Interviewer: The target is a PF11950 family protein from Bacteroidota: MEQKKGQEIKIELTPEVAGGHYSNFAVITHGPSEFYFDFIALAPNMPQAKVQSRVIMTPENAKNLMNALMENVQRYEAMFGEIKPKTPRNNPANGGNNQGEIPNPFMFGGNA

The starting minibinder is: SSYAEIAEDFKEEFKKAGFPEVFVSKNPDGTIVNVLVVASQSDDDKIVMVVEEVVAKYPGLSIANVSIFKTLEEMERFIRENQ

The two are predicted to dock like this:
């Protein structure tokens, strides 16, 4: 009789967790044994911000999450287009740049 | 807001909270702030609270990366080696 030292892990999403938390800001901190991800929802009319959810994971798991997130974002951009940050300073140096995606080294001291 | 304004706010609030040794930088597009501070690891909740209070003033920020160093020498070495 074959036996399998199998371990079956069941994942359950409970109703109280399924609603989730909207987050538009995060604080990432680490100590020697753990990473903290504090997720915050900043709103224009709120005088203070509170952490909506804190996730704690080992450094190894945090690194695995980083790699998985990077891959998932790349797939998203392949499907739906590049995610662009909202900042005027991220525009290409000028729209008339005919060769233009090579960074201009002369902008180094004054533009960043 | 300018880098100088954000960095000064961080320095001021950290000094009030008892952490006068802090270095602040931003990524090129200005959405991530890096906060390096000399403190005990047991002070991590206080440090996060200070960061949260400051970043609430700057809605263009999306992420704060916080690193805690045991000594100023360690922080300064990290900065030199990761320039």

All structures and binding changes here are computed, and none is confirmed by measurement.

Is the binder improved by E52->Q with L61->H?

Designer: It appears not; predicted binding is about the same. Q52, in the binder's second helix, removes a negative charge near target D38, still touches target I40 and hydrogen-bonds to the backbone of target A49. But loop residue H61 only grazes target F25, where leucine packed, so gains and losses may cancel. The start remains the parent.

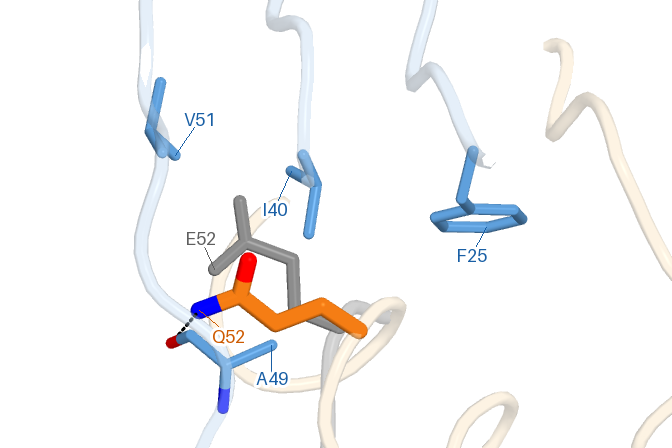
E52->Q near target F25, I40, A49 and V51, with the old side chain gray, the new one orange and target residues blue. In every panel, a dashed line is a polar contact in that particular model; only those that persist from model to model count as bonds in the text.

Interviewer: Does V55->L with L61->R damage the interface?

Designer: Yes, predicted binding suffers. Both original side chains rest against target F25, and the mutant has no reliable bound structure. Extra bulk or charge may disturb that hydrophobic patch.

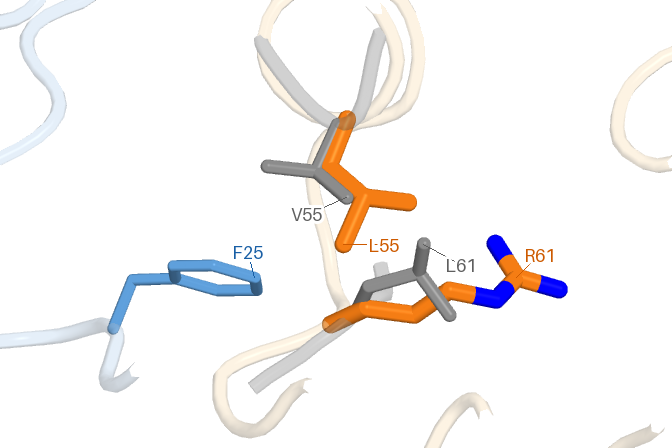
L61->R and V55->L beside target F25.

Interviewer: What would you expect from A64->R with S67->T?

Designer: Probably weaker binding, with no convincing complex predicted. In the binder's third strand, A64 sits against target F25 and V27 and makes backbone hydrogen bonds with target A26 and I28, while S67 just brushes target H30. Arginine may crowd this strand pairing, though its effect isn't isolated.

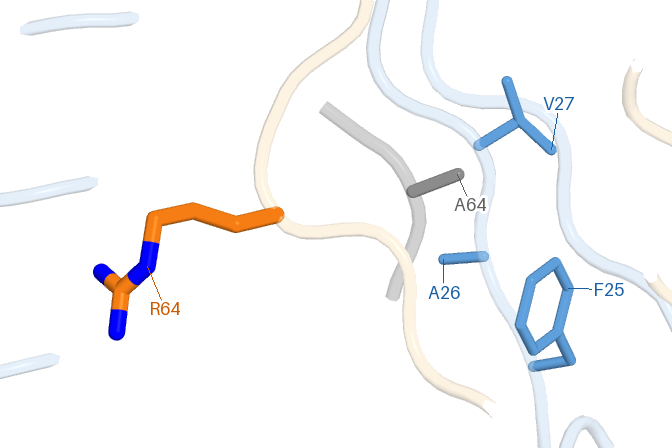
A64->R beside target F25, A26 and V27.

Interviewer: Is V48->W with A64->I an improvement?

Designer: It appears not; predicted binding worsens, and the binder's placement becomes uncertain. In the parent, helix residue V48 and strand residue A64 both meet target V27. Two larger side chains may not fit around it.

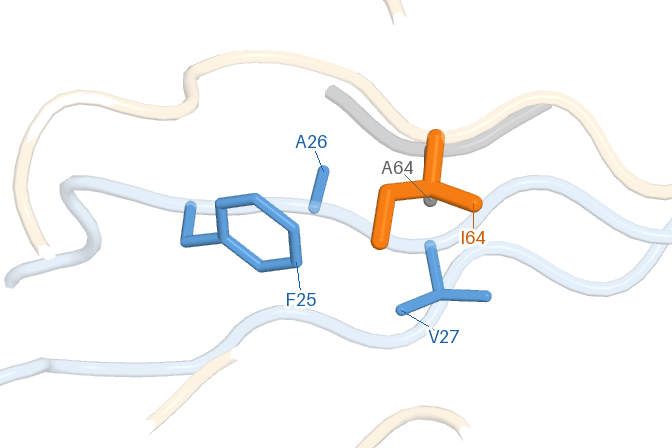
A64->I with target F25, A26 and V27.

Interviewer: Does T31->V harm the interface?

Designer: No, binding is predicted to hold. Neither side chain at this loop position steadily contacts the target. The binder shifts, gaining contact with target F106 while its D29 leaves target P85 and its V48 leaves target V27. The parent keeps threonine.

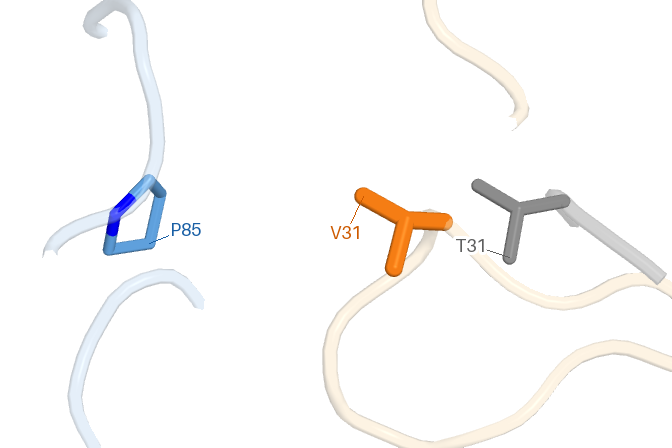
T31->V shown with target P85.

Interviewer: What should L61->F with A64->S do to binding?

Designer: Weaken it, according to the prediction, which offers no dependable complex. Both parent residues touch target F25. A bulky ring at 61 or a hydroxyl at 64 could suit that surface poorly.

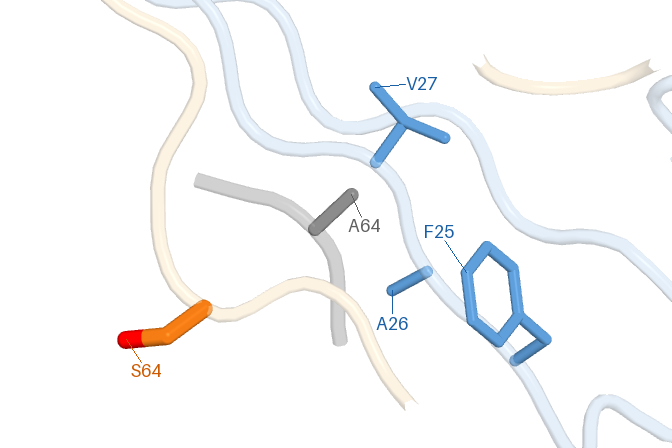
A64->S beside target F25, A26 and V27.

Interviewer: Does E52->K with N65->F improve the binder?

Designer: It appears not; computed binding worsens. E52 lies by target D38 and I40, and N65 scarcely reaches target I28. Lysine might be expected to complement D38, but without a trustworthy bound structure, the contacts don't explain the loss.

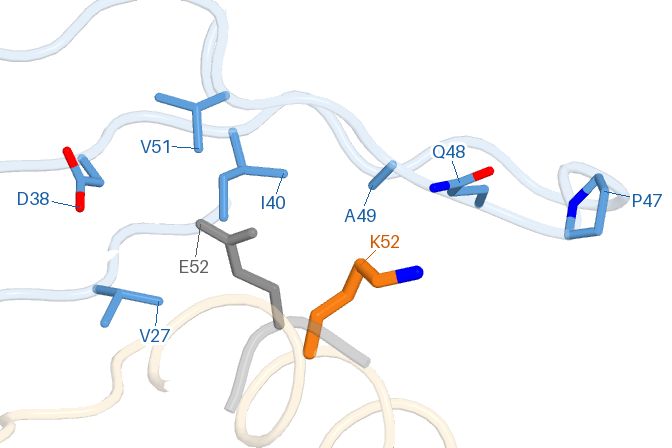
E52->K with target V27, D38, I40, P47, Q48, A49 and V51.

Interviewer: Is E52->Q alone damaging?

Designer: No, predicted binding holds. Glutamine stays against target I40 and removes the like charge near target D38, while binder V51 slips off target V27. Neutralizing this position seems insufficient for a gain, and the parent is unchanged.

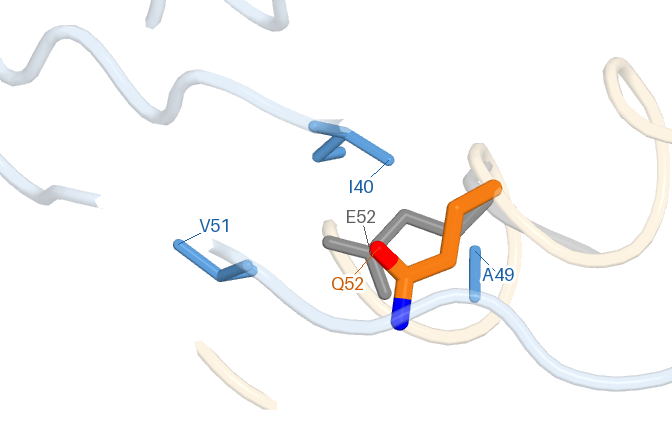
E52->Q near target I40, A49 and V51.

Interviewer: What do you expect D29->Y with I68->L to do, if anything?

Designer: Probably nothing; predicted binding is similar. Y29 loses the loop's contact with target P85, whereas L68 settles against target T29, which isoleucine only skimmed. The shifted binder also gains a backbone hydrogen bond to target H30 but loses its Q41 contact with target P32. These trades may balance, and neither mutation is kept.

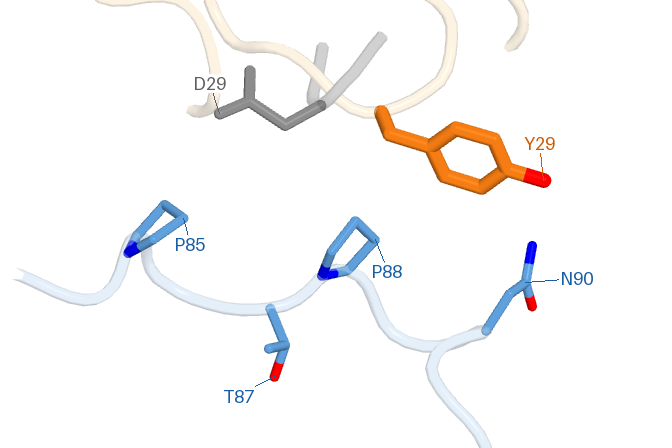
D29->Y with target P85, T87, P88 and N90.

Interviewer: Is the binder better with V55->L and S62->F?

Designer: It appears not; modelled binding worsens, with no clear docking arrangement. V55 normally touches target F25, and the S62 backbone bonds to target A26. Either larger side chain might upset these neighboring contacts.

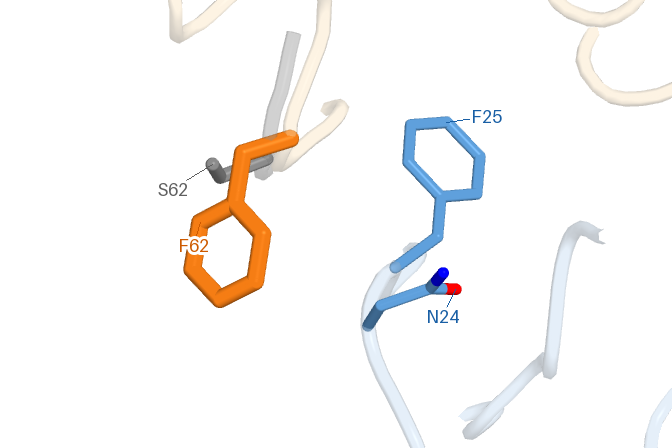
S62->F beside target N24 and F25.

Interviewer: Does I63->W with A64->I hurt the interface?

Designer: Yes, binding is expected to suffer, and no reliable complex emerges. I63 leans on target A26, right where A64 pairs with the target's strand. Added bulk could hold the backbones apart.

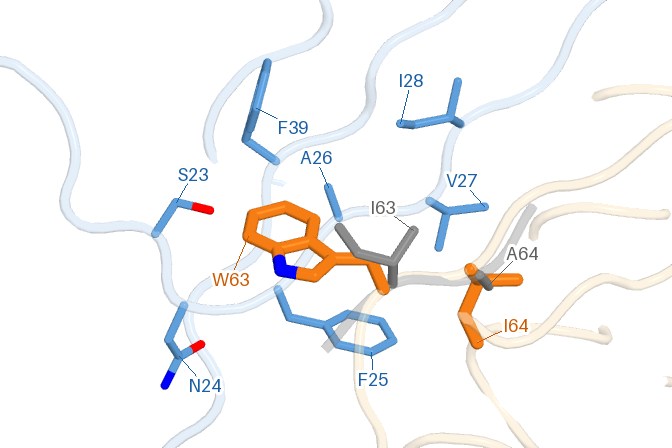
A64->I and I63->W with target S23, N24, F25, A26, V27, I28 and F39.

Interviewer: What would A64->I do by itself?

Designer: Probably weaken binding, as the prediction cannot place this mutant confidently. Alanine's methyl group fits against target F25 and V27, where a branched side chain may lack room. This mutation could suffice to explain the losses in both earlier pairs containing it.

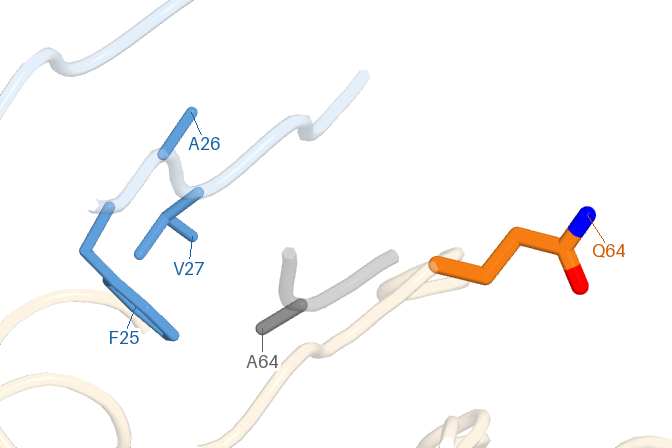
A64->Q beside target F25, A26 and V27.

Interviewer: That concerns isoleucine; does A64->Q with I68->F improve matters?

Designer: It appears not; predicted binding worsens, leaving no credible bound structure. I68 has only glancing contact with target T29, while glutamine puts a long polar chain at the alanine site. Crowding there is plausible, but either mutation could contribute.

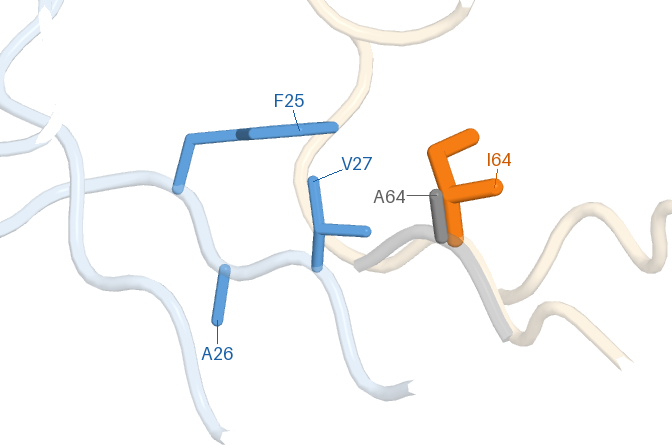
A64->I beside target F25, A26 and V27.

Interviewer: Does I63->R damage the interface?

Designer: Yes, computed binding suffers, and the complex is uncertain. Isoleucine offers a nonpolar surface to target A26 and favors strand geometry. Flexible, charged arginine may serve both roles poorly.

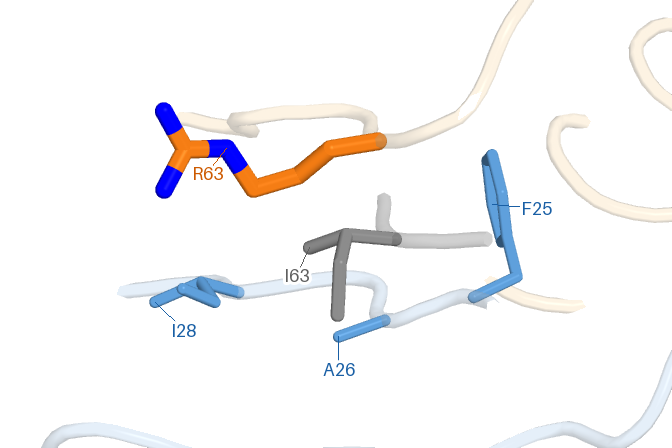
I63->R near target F25, A26 and I28.

Interviewer: How should A64->W affect binding?

Designer: It is predicted to weaken it, again without a settled complex. Tryptophan is probably too large to sit against target F25 and V27 while the backbones stay paired.

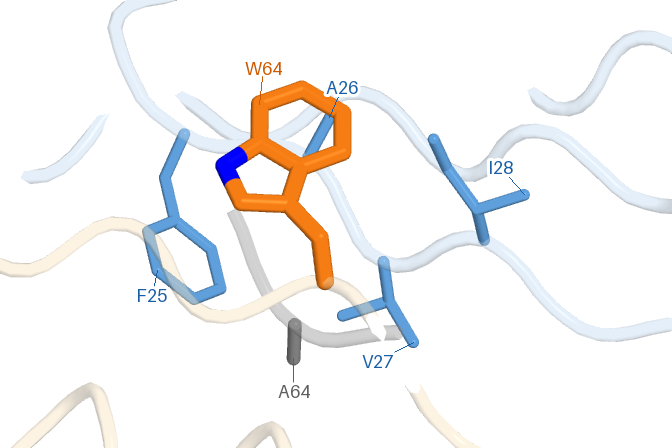
A64->W with target F25, A26, V27 and I28.

Interviewer: Is the binder improved by E52->I with L61->I?

Designer: It appears so, by a large predicted margin, and this mutant becomes the parent. I52 meets target I40 with a hydrophobic side chain and carries no charge to repel target D38. I61 only brushes target N24 and F25. Since glutamine at 52 brings no gain, nonpolar packing may matter beyond charge removal, but neither isoleucine is isolated, so the credit belongs to the pair.

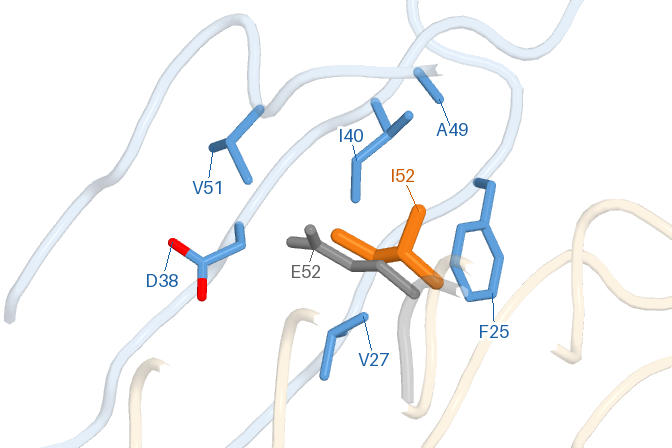
E52->I with target F25, V27, D38, I40, A49 and V51.

Interviewer: Does V55->L harm this parent?

Designer: Yes, predicted binding suffers. Leucine still touches target F25, but the binder shifts and its A64 loses contact with that ring. The longer side chain may spoil the shared fit, consistent with both earlier pairs containing it.

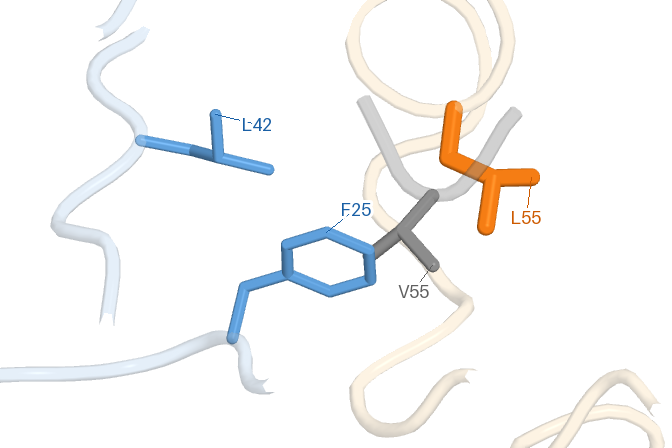
V55->L beside target F25 and L42.

Interviewer: What do you expect from D45->V with V66->M?

Designer: Weaker predicted binding. Valine gives up the salt bridge from binder D45 to target R54. M66 keeps its backbone bond to target I28 and touches target V27 as well as T29, and binder D44 takes over a bridge to R54. These gains apparently don't compensate, though either mutation could be responsible.

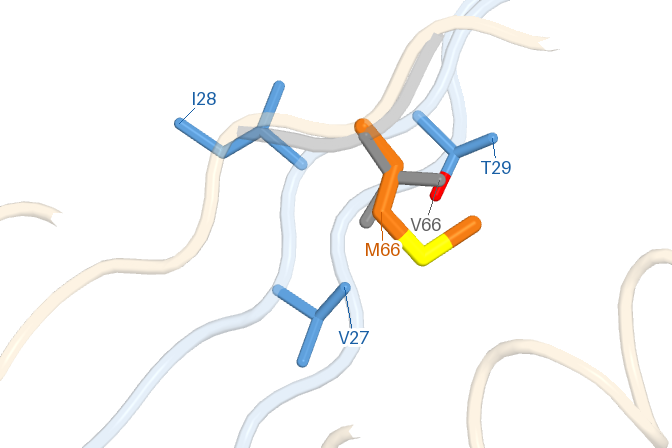
V66->M beside target V27, I28 and T29.

Interviewer: Does D44->R improve the binder?

Designer: It appears so; predicted binding strengthens, and the mutation is kept. Aspartate at this helix position hardly reaches target Y36. Arginine lies against target T29 and Y36 and hydrogen-bonds to the tyrosine, suggesting that both its length and its polar tip help.

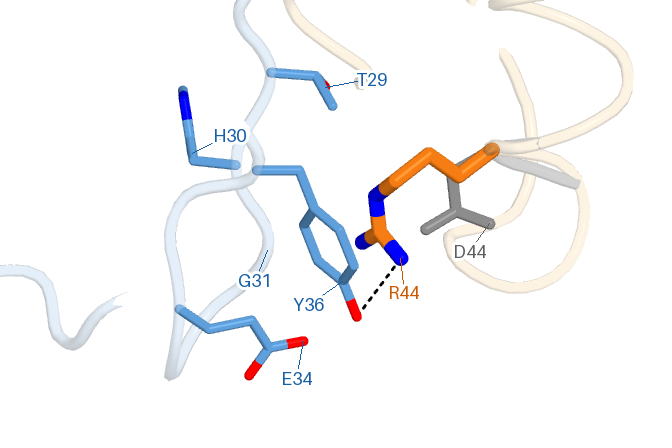
D44->R with target T29, H30, G31, E34 and Y36.

Interviewer: Which design ranks highest overall?

Designer: The one carrying E52->I, L61->I and D44->R, which is predicted to bind far better than the start, with a confidently modelled interface. Its sequence is: SSYAEIAEDFKEEFKKAGFPEVFVSKNPDGTIVNVLVVASQSDRDKIVMVVIEVVAKYPGISIANVSIFKTLEEMERFIRENQ

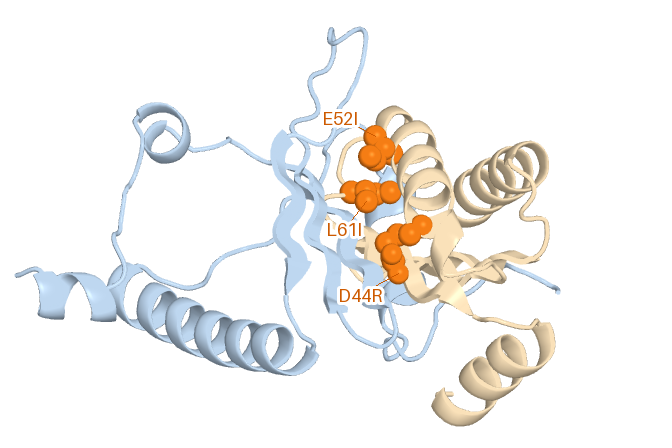
The final complex, with the target pale blue, the binder pale orange and side chains differing from the start as orange spheres.

Interviewer: What does this target want from a binder?

Designer: The predictions favor backbone pairing of binder S62, A64 and V66 with target A26 and I28, with a small alanine at 64 and a nonpolar isoleucine at 63. Alongside, they favor a hydrophobic helix face, with binder V48, I52 and V55 meeting target V27, I40 and F25 respectively, and I61 accompanying I52. Polar contacts complete the site, from binder R44 to target Y36 and from binder D45 to target R54.

They disfavor bulk at binder position 64, arginine at 63 and even the modest enlargement of V55 to leucine. The D45 salt bridge also looks worth keeping, although that evidence comes from a paired mutation.